Biochemist: The target is a PH domain-containing protein from Intramacronucleata: MIMKEGWIFKRSRYLQQWKKRYAVLTKDHLLTFREKGTYINPTEAIKMDVCSTVKSSDDEINKEFSFKLDIAGTTFFFYAESYEEKEGWIGALGRSMIKPSIMIDEAFDNEYM

The starting binder is a nanobody, numbered sequentially along its chain: QVQLQESGGGLVQAGGSLRLSCAASGSTFGINAMGWYRQAPGKEREQVAGILDDVIAIYADSVKGRFTISRDNDTVYLQMNSLKPEDTAVYYCAASRGATFSLNMEYDYWGQGTQVTVSS

In silico complex, binder last:
């Protein structure tokens, strides 16, 4: 299931150049593609279950509408085309990183009370 | 410690098919990606295919539509169809514990390689 998709800019790790990518976020992966709508042969895939944080980075890297994703000691930077899209991506990425633990107290059922 | 063992290489005529297999053994928990590289005589090593979590596959442009990567637990496969003489190379299996995945990324573990020869 696709949680969010759209065009985004991703900063290359070594040369720090911005590359336009079509991003697709599923429950388990963030995928990037050179083309919209193919959903095959991504340029990169990131496992969301090992991501630790997502947050705004406009002031940190002096780039409007930017945000960052921290993964096992590596930070990836992105920017969106608008503030609304940036906030949408931060929200979607944050939701995909949360894997709720269900701790059910057997004596208390929310269906009665 | 992870050991990778390739099999399935050999001699085949152009237009033919081969299926490579690679079994990972040892401390295989946490292997996220597996892939196939090749190196022809006098050429640099290149990745031909990779697979993350057994579901997300990537391919080099030179093999798209002809090669298919798949994975079952700790064994990765490469189905090679419509083989051409330029596919002649030693094919290496590789594995990674990393969380990110892209073509030609660095891999943590490597097999010894299996020869594939395609005659015209």
């Amino acid at each position: 299931m696709i949680m969010k998709e759209g065009w985004i800019f991703k900063r290359s790790r070594y040369l720090q150049q911005w590359k336009k990518r079509y991003a697709v976020l599923t429950k388990d992966h963030l995928l990037t593609f050179r083309e919209k709508g193919t959903y095959i042969n991504p340029t990169e895939a990131i496992k969301m279950d090992v991501c630790s944080t997502v947050k705004s980075s406009d002031d940190e890297i002096n780039k409007e509408f930017s945000f960052k994703l921290d993964i096992a000691g590596t930070t990836f930077f992105f920017y969106a085309e608008s503030y609304e899209e940036k906030e949408g991506w931060i929200g979607a990425l944050g939701r995909s990183m949360i894997k709720p633990s269900i701790m059910i107290d057997e004596a208390f059922d929310n269906e009665y009370m | 410690q992870v050991q990778l063992q390739e099999s399935g290489g050999g001699l085949v005529q152009a237009g033919g098919s081969l299926r490579l297999s690679c079994a990972a053994s040892g401390s295989t928990f946490g292997i996220n990606a597996m892939g196939w590289y090749r190196q022809a005589p006098g050429k640099e090593r290149e990745q031909v295919a990779g697979i993350l979590d057994d579901v997300i596959a990537i391919y080099a442009d030179s093999v798209k539509g002809r090669f298919t990567i798949s994975r079952d637990n700790d064994t990765v496969y490469l189905q090679m169809n419509s083989l051409k003489p330029e596919d002649t190379a030693v094919y290496y299996c590789a594995a990674s514990r990393g969380a990110t995945f892209s073509l030609n990324m660095e891999y943590d573990y490597w097999g010894q390689g299996t020869q594939v020869t395609v005659s015209s």

Structural biologist: However plausible, the structures and binding effects are all computed, not measured.

Biochemist: Does Asp53His, in the binder's CDR2, strengthen binding?

Structural biologist: No, predicted binding gets far weaker. Asp53 hydrogen-bonds to the target's His29 and forms a salt bridge with its Lys47. The histidine candidate cannot be placed reliably, perhaps because it lacks the negative charge that complements the lysine.

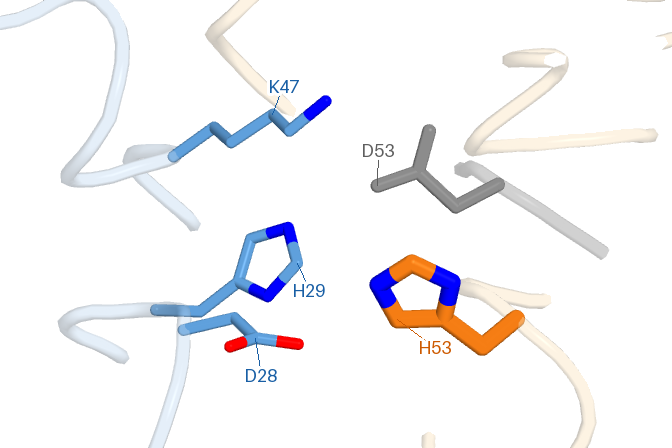
Asp53His near target Asp28, His29 and Lys47, with the old side chain gray, the new one orange and target residues blue. In every panel, a dashed line is a polar contact in that particular model; only those that persist from model to model count as bonds in the text.

Biochemist: Is the candidate with Asp53Ser and, in CDR3, Ala99Trp better than the parent, our best design so far?

Structural biologist: No, it's predicted to be a far poorer binder. Ala99 lies against target Val50 and shares a backbone hydrogen bond with target Lys47. No dependable complex emerges after the changes. Either the lost charge or tryptophan's bulk could be responsible.

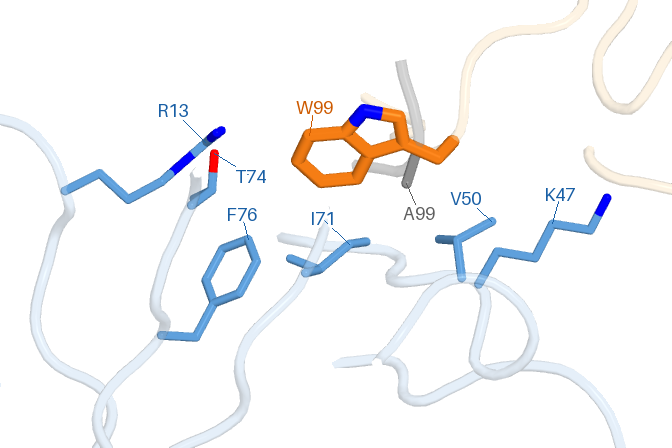
Ala99Trp among target residues including Lys47, Val50, Ile71 and Phe76.

Biochemist: Is binding better after Phe101Leu in CDR3, or not?

Structural biologist: Better, yes, in the prediction, so this becomes the parent. Leucine keeps the backbone hydrogen bond to target Ala45 but gives up phenylalanine's packing there, while binder Thr100 gains contact with target Ile46. A smaller side chain may let the loop settle against that strand.

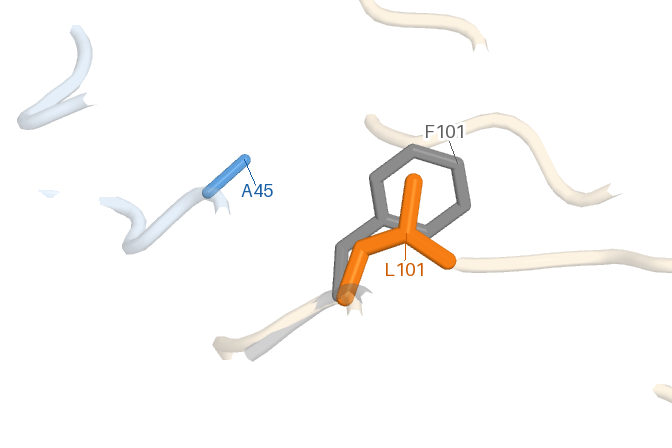
Phe101Leu beside target Ala45.

Biochemist: Would Asp53Glu with Leu101Phe count as affinity maturation?

Structural biologist: No, the pair erodes predicted affinity. Glutamate keeps the hydrogen bond to target His29 and the salt bridge to Lys47, but loses aspartate's packing against both. Phenylalanine regains contact with target Ala45 as binder Leu52 loses it. New contacts from binder Asn32 to target Lys47 and binder Tyr59 to target Asn41 apparently don't compensate. Since this also undoes the previous improvement, glutamate's share is unclear.

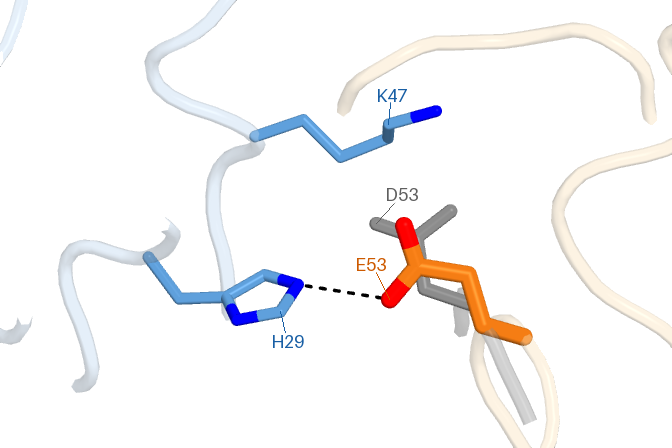
Asp53Glu beside target His29 and Lys47.

Biochemist: How would you sort Thr100Met with Leu101Tyr: stronger, weaker or no change?

Structural biologist: Much weaker, as modelled. In the parent, these CDR3 residues rest against target Ile46 and Phe76 and bond to the backbone of target Ala45. The candidate has no trustworthy placement. Larger side chains may crowd this stretch, though their effects can't be separated here.

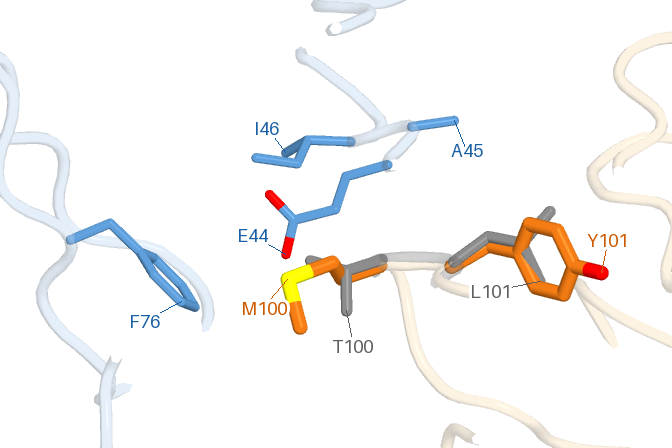
Thr100Met and Leu101Tyr near target Glu44, Ala45, Ile46 and Phe76.

Biochemist: Does Thr100Ile strengthen binding?

Structural biologist: No, predicted binding stays about the same, and the parent stays. Isoleucine, branched like threonine but nonpolar, keeps contact with target Phe76 and trades the target's Ile46 for its Glu44 and Thr74. That looks like an even exchange.

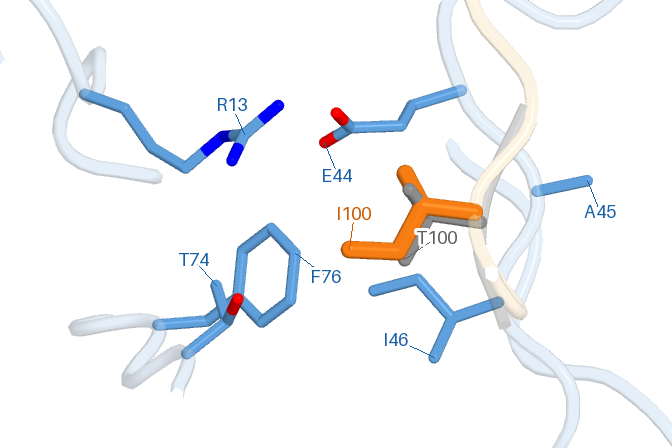
Thr100Ile among target residues including Glu44, Ile46, Thr74 and Phe76.

Biochemist: Is the Ala99Gly candidate a better binder than the parent?

Structural biologist: Yes, it's the better binder by prediction, and becomes the new parent. Glycine preserves the backbone hydrogen bond to target Lys47 and loses the contact with target Val50. The contacts alone don't explain the gain; glycine's small size or backbone freedom may ease the pairing with that strand.

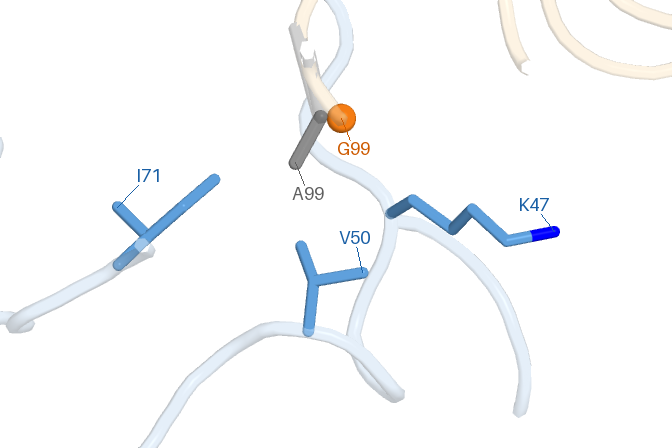
Ala99Gly near target Lys47, Val50 and Ile71.

Biochemist: Is binding better after Tyr59Phe in CDR2?

Structural biologist: Not better; essentially unchanged in the model, so tyrosine stays. Both residues make a backbone hydrogen bond with target Asn41, which suggests the hydroxyl contributes little.

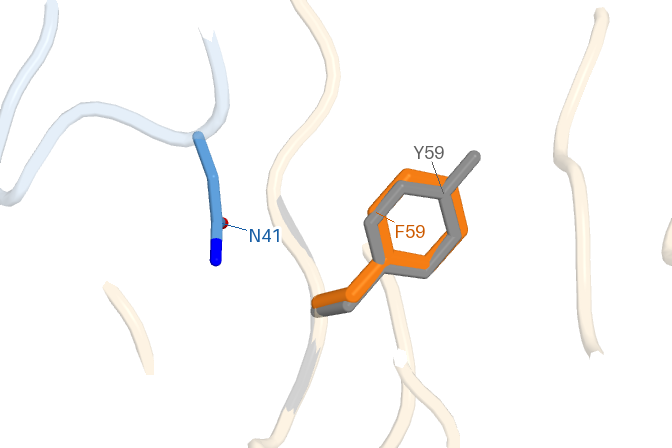
Tyr59Phe beside target Asn41.

Biochemist: Would Asp53Tyr with Ile58Asn, both in CDR2, mature affinity?

Structural biologist: No, computed affinity erodes sharply, and the binder's position becomes uncertain. Tyrosine removes the charge facing target Lys47, while asparagine puts a polar amide where isoleucine meets target Pro42. Either could be costly.

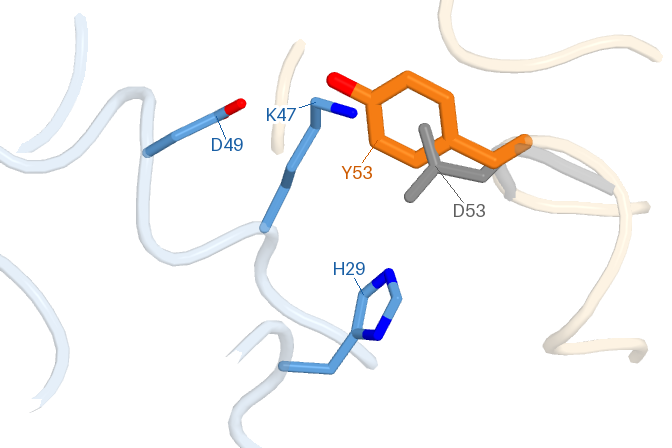
Asp53Tyr, overlaid on the parent's pose, near target His29, Lys47 and Asp49.

Biochemist: Where does Tyr59Gln with Ser102Asn belong: stronger, weaker or no change?

Structural biologist: Stronger, by prediction, and both changes enter the parent. Gln59 retains the backbone hydrogen bond with target Asn41. In CDR3, serine only rests against target Glu44, whereas asparagine also hydrogen-bonds to it. Binder Asp53 gains packing against target His29 too. An amide donating to a carboxylate is an attractive explanation, but neither change is tested alone.

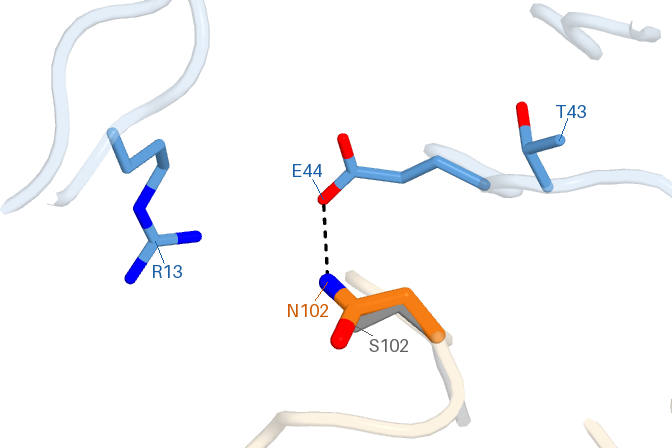
Ser102Asn near target Arg13, Thr43 and Glu44.

Biochemist: Does Ala57Pro in CDR2 strengthen binding?

Structural biologist: No, expected binding stays about level, so alanine remains. Either residue only grazes target Asn41 and Pro42. Binder Leu52 picks up target Ile46 and Lys47, while binder Asp53 loses its packing against target His29, with no evident net benefit.

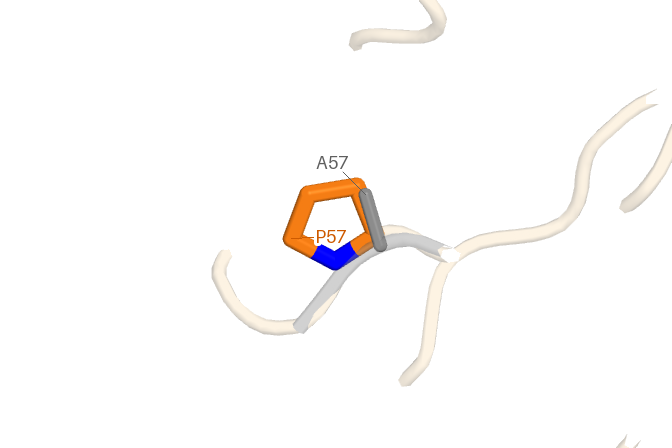
Ala57Pro, with no target residue close enough to be drawn.

Biochemist: Is the Gln59Ser candidate better than the parent?

Structural biologist: No, they're predicted to be on par, and glutamine stays. The backbone hydrogen bond with target Asn41 survives, although binder Asp53 again loses packing against target His29. Tyrosine, phenylalanine, glutamine and serine all support that bond, so the side chain here seems to matter little.

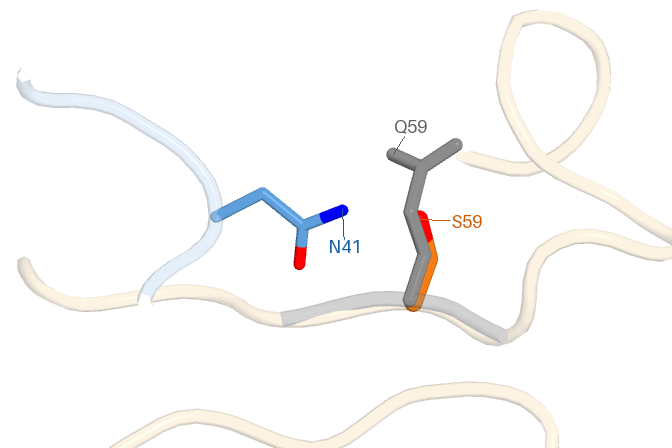
Gln59Ser beside target Asn41.

Biochemist: Is binding better after Leu101Tyr alone, or not?

Structural biologist: It's far worse in the prediction. Leucine shares a backbone hydrogen bond with target Ala45, but tyrosine yields no credible arrangement. Since phenylalanine also trails leucine, an aromatic ring may fit poorly, with the hydroxyl adding to the trouble.

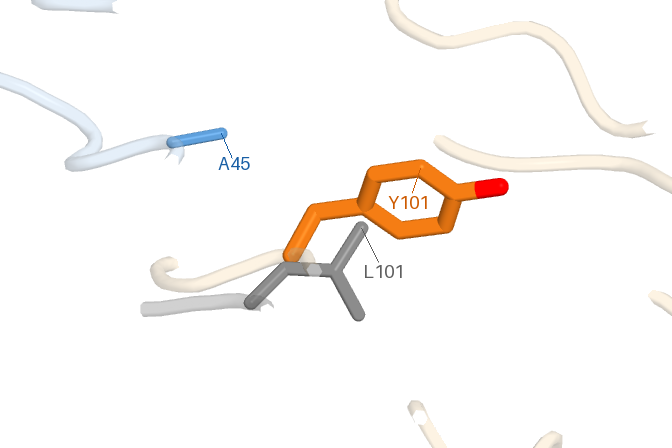
Leu101Tyr beside target Ala45.

Biochemist: Would Ile58Asn with Gly99Asp be affinity-maturing?

Structural biologist: No, modelled affinity falls steeply, with no reliable structure to inspect. Asparagine replaces the hydrophobic partner of target Pro42, and aspartate adds bulk and charge where the binder's backbone meets target Lys47. The damage could come from either or both.

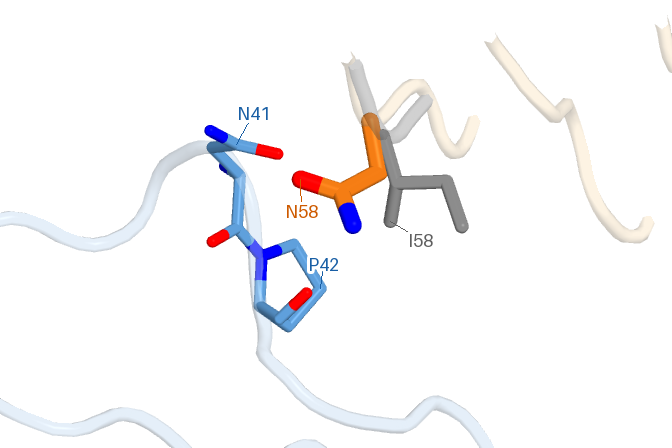
Ile58Asn, overlaid on the parent's pose, near target Asn41 and Pro42.

Biochemist: And Ile58Gln: stronger, weaker or no change?

Structural biologist: Weaker, as computed. Glutamine hydrogen-bonds to the backbone of target Pro42 and Thr43 but loses isoleucine's packing against the proline ring. Those bonds compete with water and probably don't repay the lost hydrophobic contact.

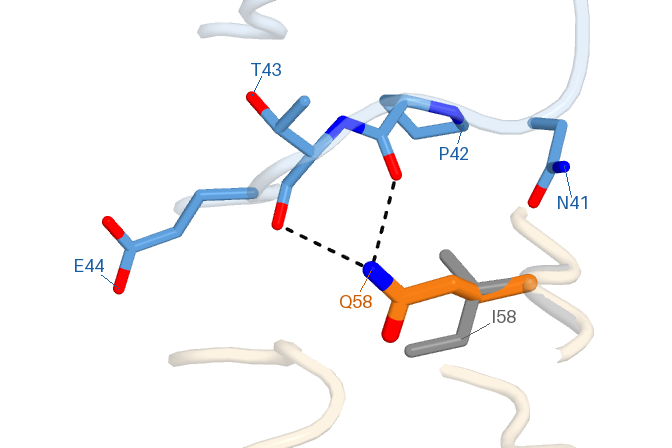
Ile58Gln near target Asn41, Pro42, Thr43 and Glu44.

Biochemist: Does Ile56Arg in CDR2 strengthen binding?

Structural biologist: No, predicted binding gets much weaker. Isoleucine nestles among the target's His29, Leu31, Pro42 and Ala45, whereas the arginine candidate finds no convincing fit. A long, charged side chain is probably ill suited to this largely nonpolar patch.

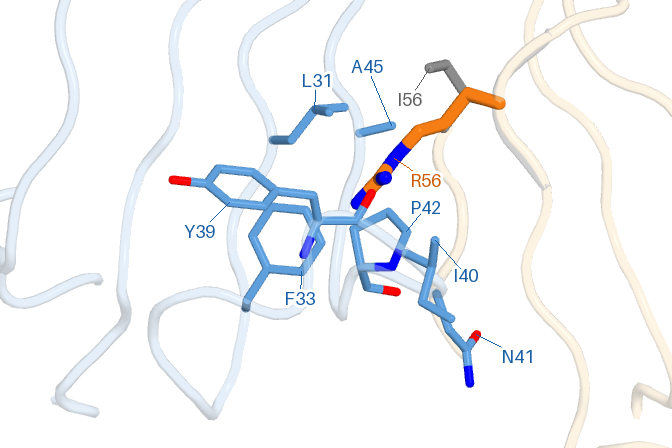
Ile56Arg among target residues including Leu31, Phe33, Pro42 and Ala45.

Biochemist: Is the Gly99Phe candidate a better binder than the parent?

Structural biologist: No, it's expected to be far poorer. Phenylalanine keeps the backbone hydrogen bond and adds packing against target Lys47, Val50, Ile71 and Ala72, but binder Ile56 loses contact with target Pro42. The ring may shift the binder out of its preferred fit, consistent with glycine outperforming alanine.

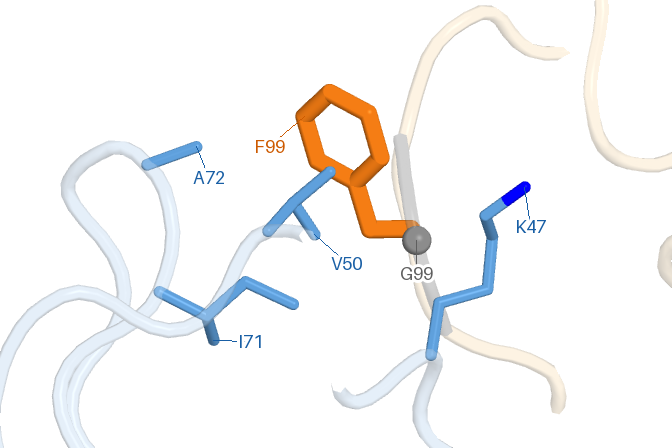
Gly99Phe near target Lys47, Val50, Ile71 and Ala72.

Biochemist: Which design comes out best overall?

Structural biologist: The one carrying Tyr59Gln, Ala99Gly, Phe101Leu and Ser102Asn. It has a confidently modelled interface and is predicted to bind far better than the starting design: QVQLQESGGGLVQAGGSLRLSCAASGSTFGINAMGWYRQAPGKEREQVAGILDDVIAIQADSVKGRFTISRDNDTVYLQMNSLKPEDTAVYYCAASRGGTLNLNMEYDYWGQGTQVTVSS

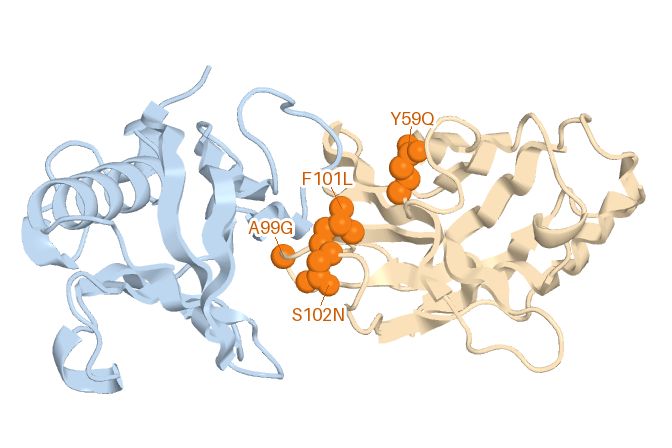
The whole final complex, with the target pale blue, the binder pale orange and side chains that differ from the start as orange spheres.

Biochemist: What does this target want from a binder?

Structural biologist: The predictions favor a CDR3 whose backbone pairs with the target strand at Ala45 and Lys47, using glycine at binder position 99 and leucine at 101. Threonine or isoleucine at 100 covers target Phe76. Asparagine at 102 offers a hydrogen bond to target Glu44, though its benefit appears only alongside Tyr59Gln.

In CDR2, they favor aspartate at 53, facing target His29 and Lys47, and hydrophobic isoleucines at 56 and 58 around target Pro42. Positions 57 and 59 tolerate the changes tried. They argue against removing the charge at 53, although that always comes with a second change, and against arginine at 56, polar amides at 58, bulk at 99 and aromatic rings at 101, even where these add contacts.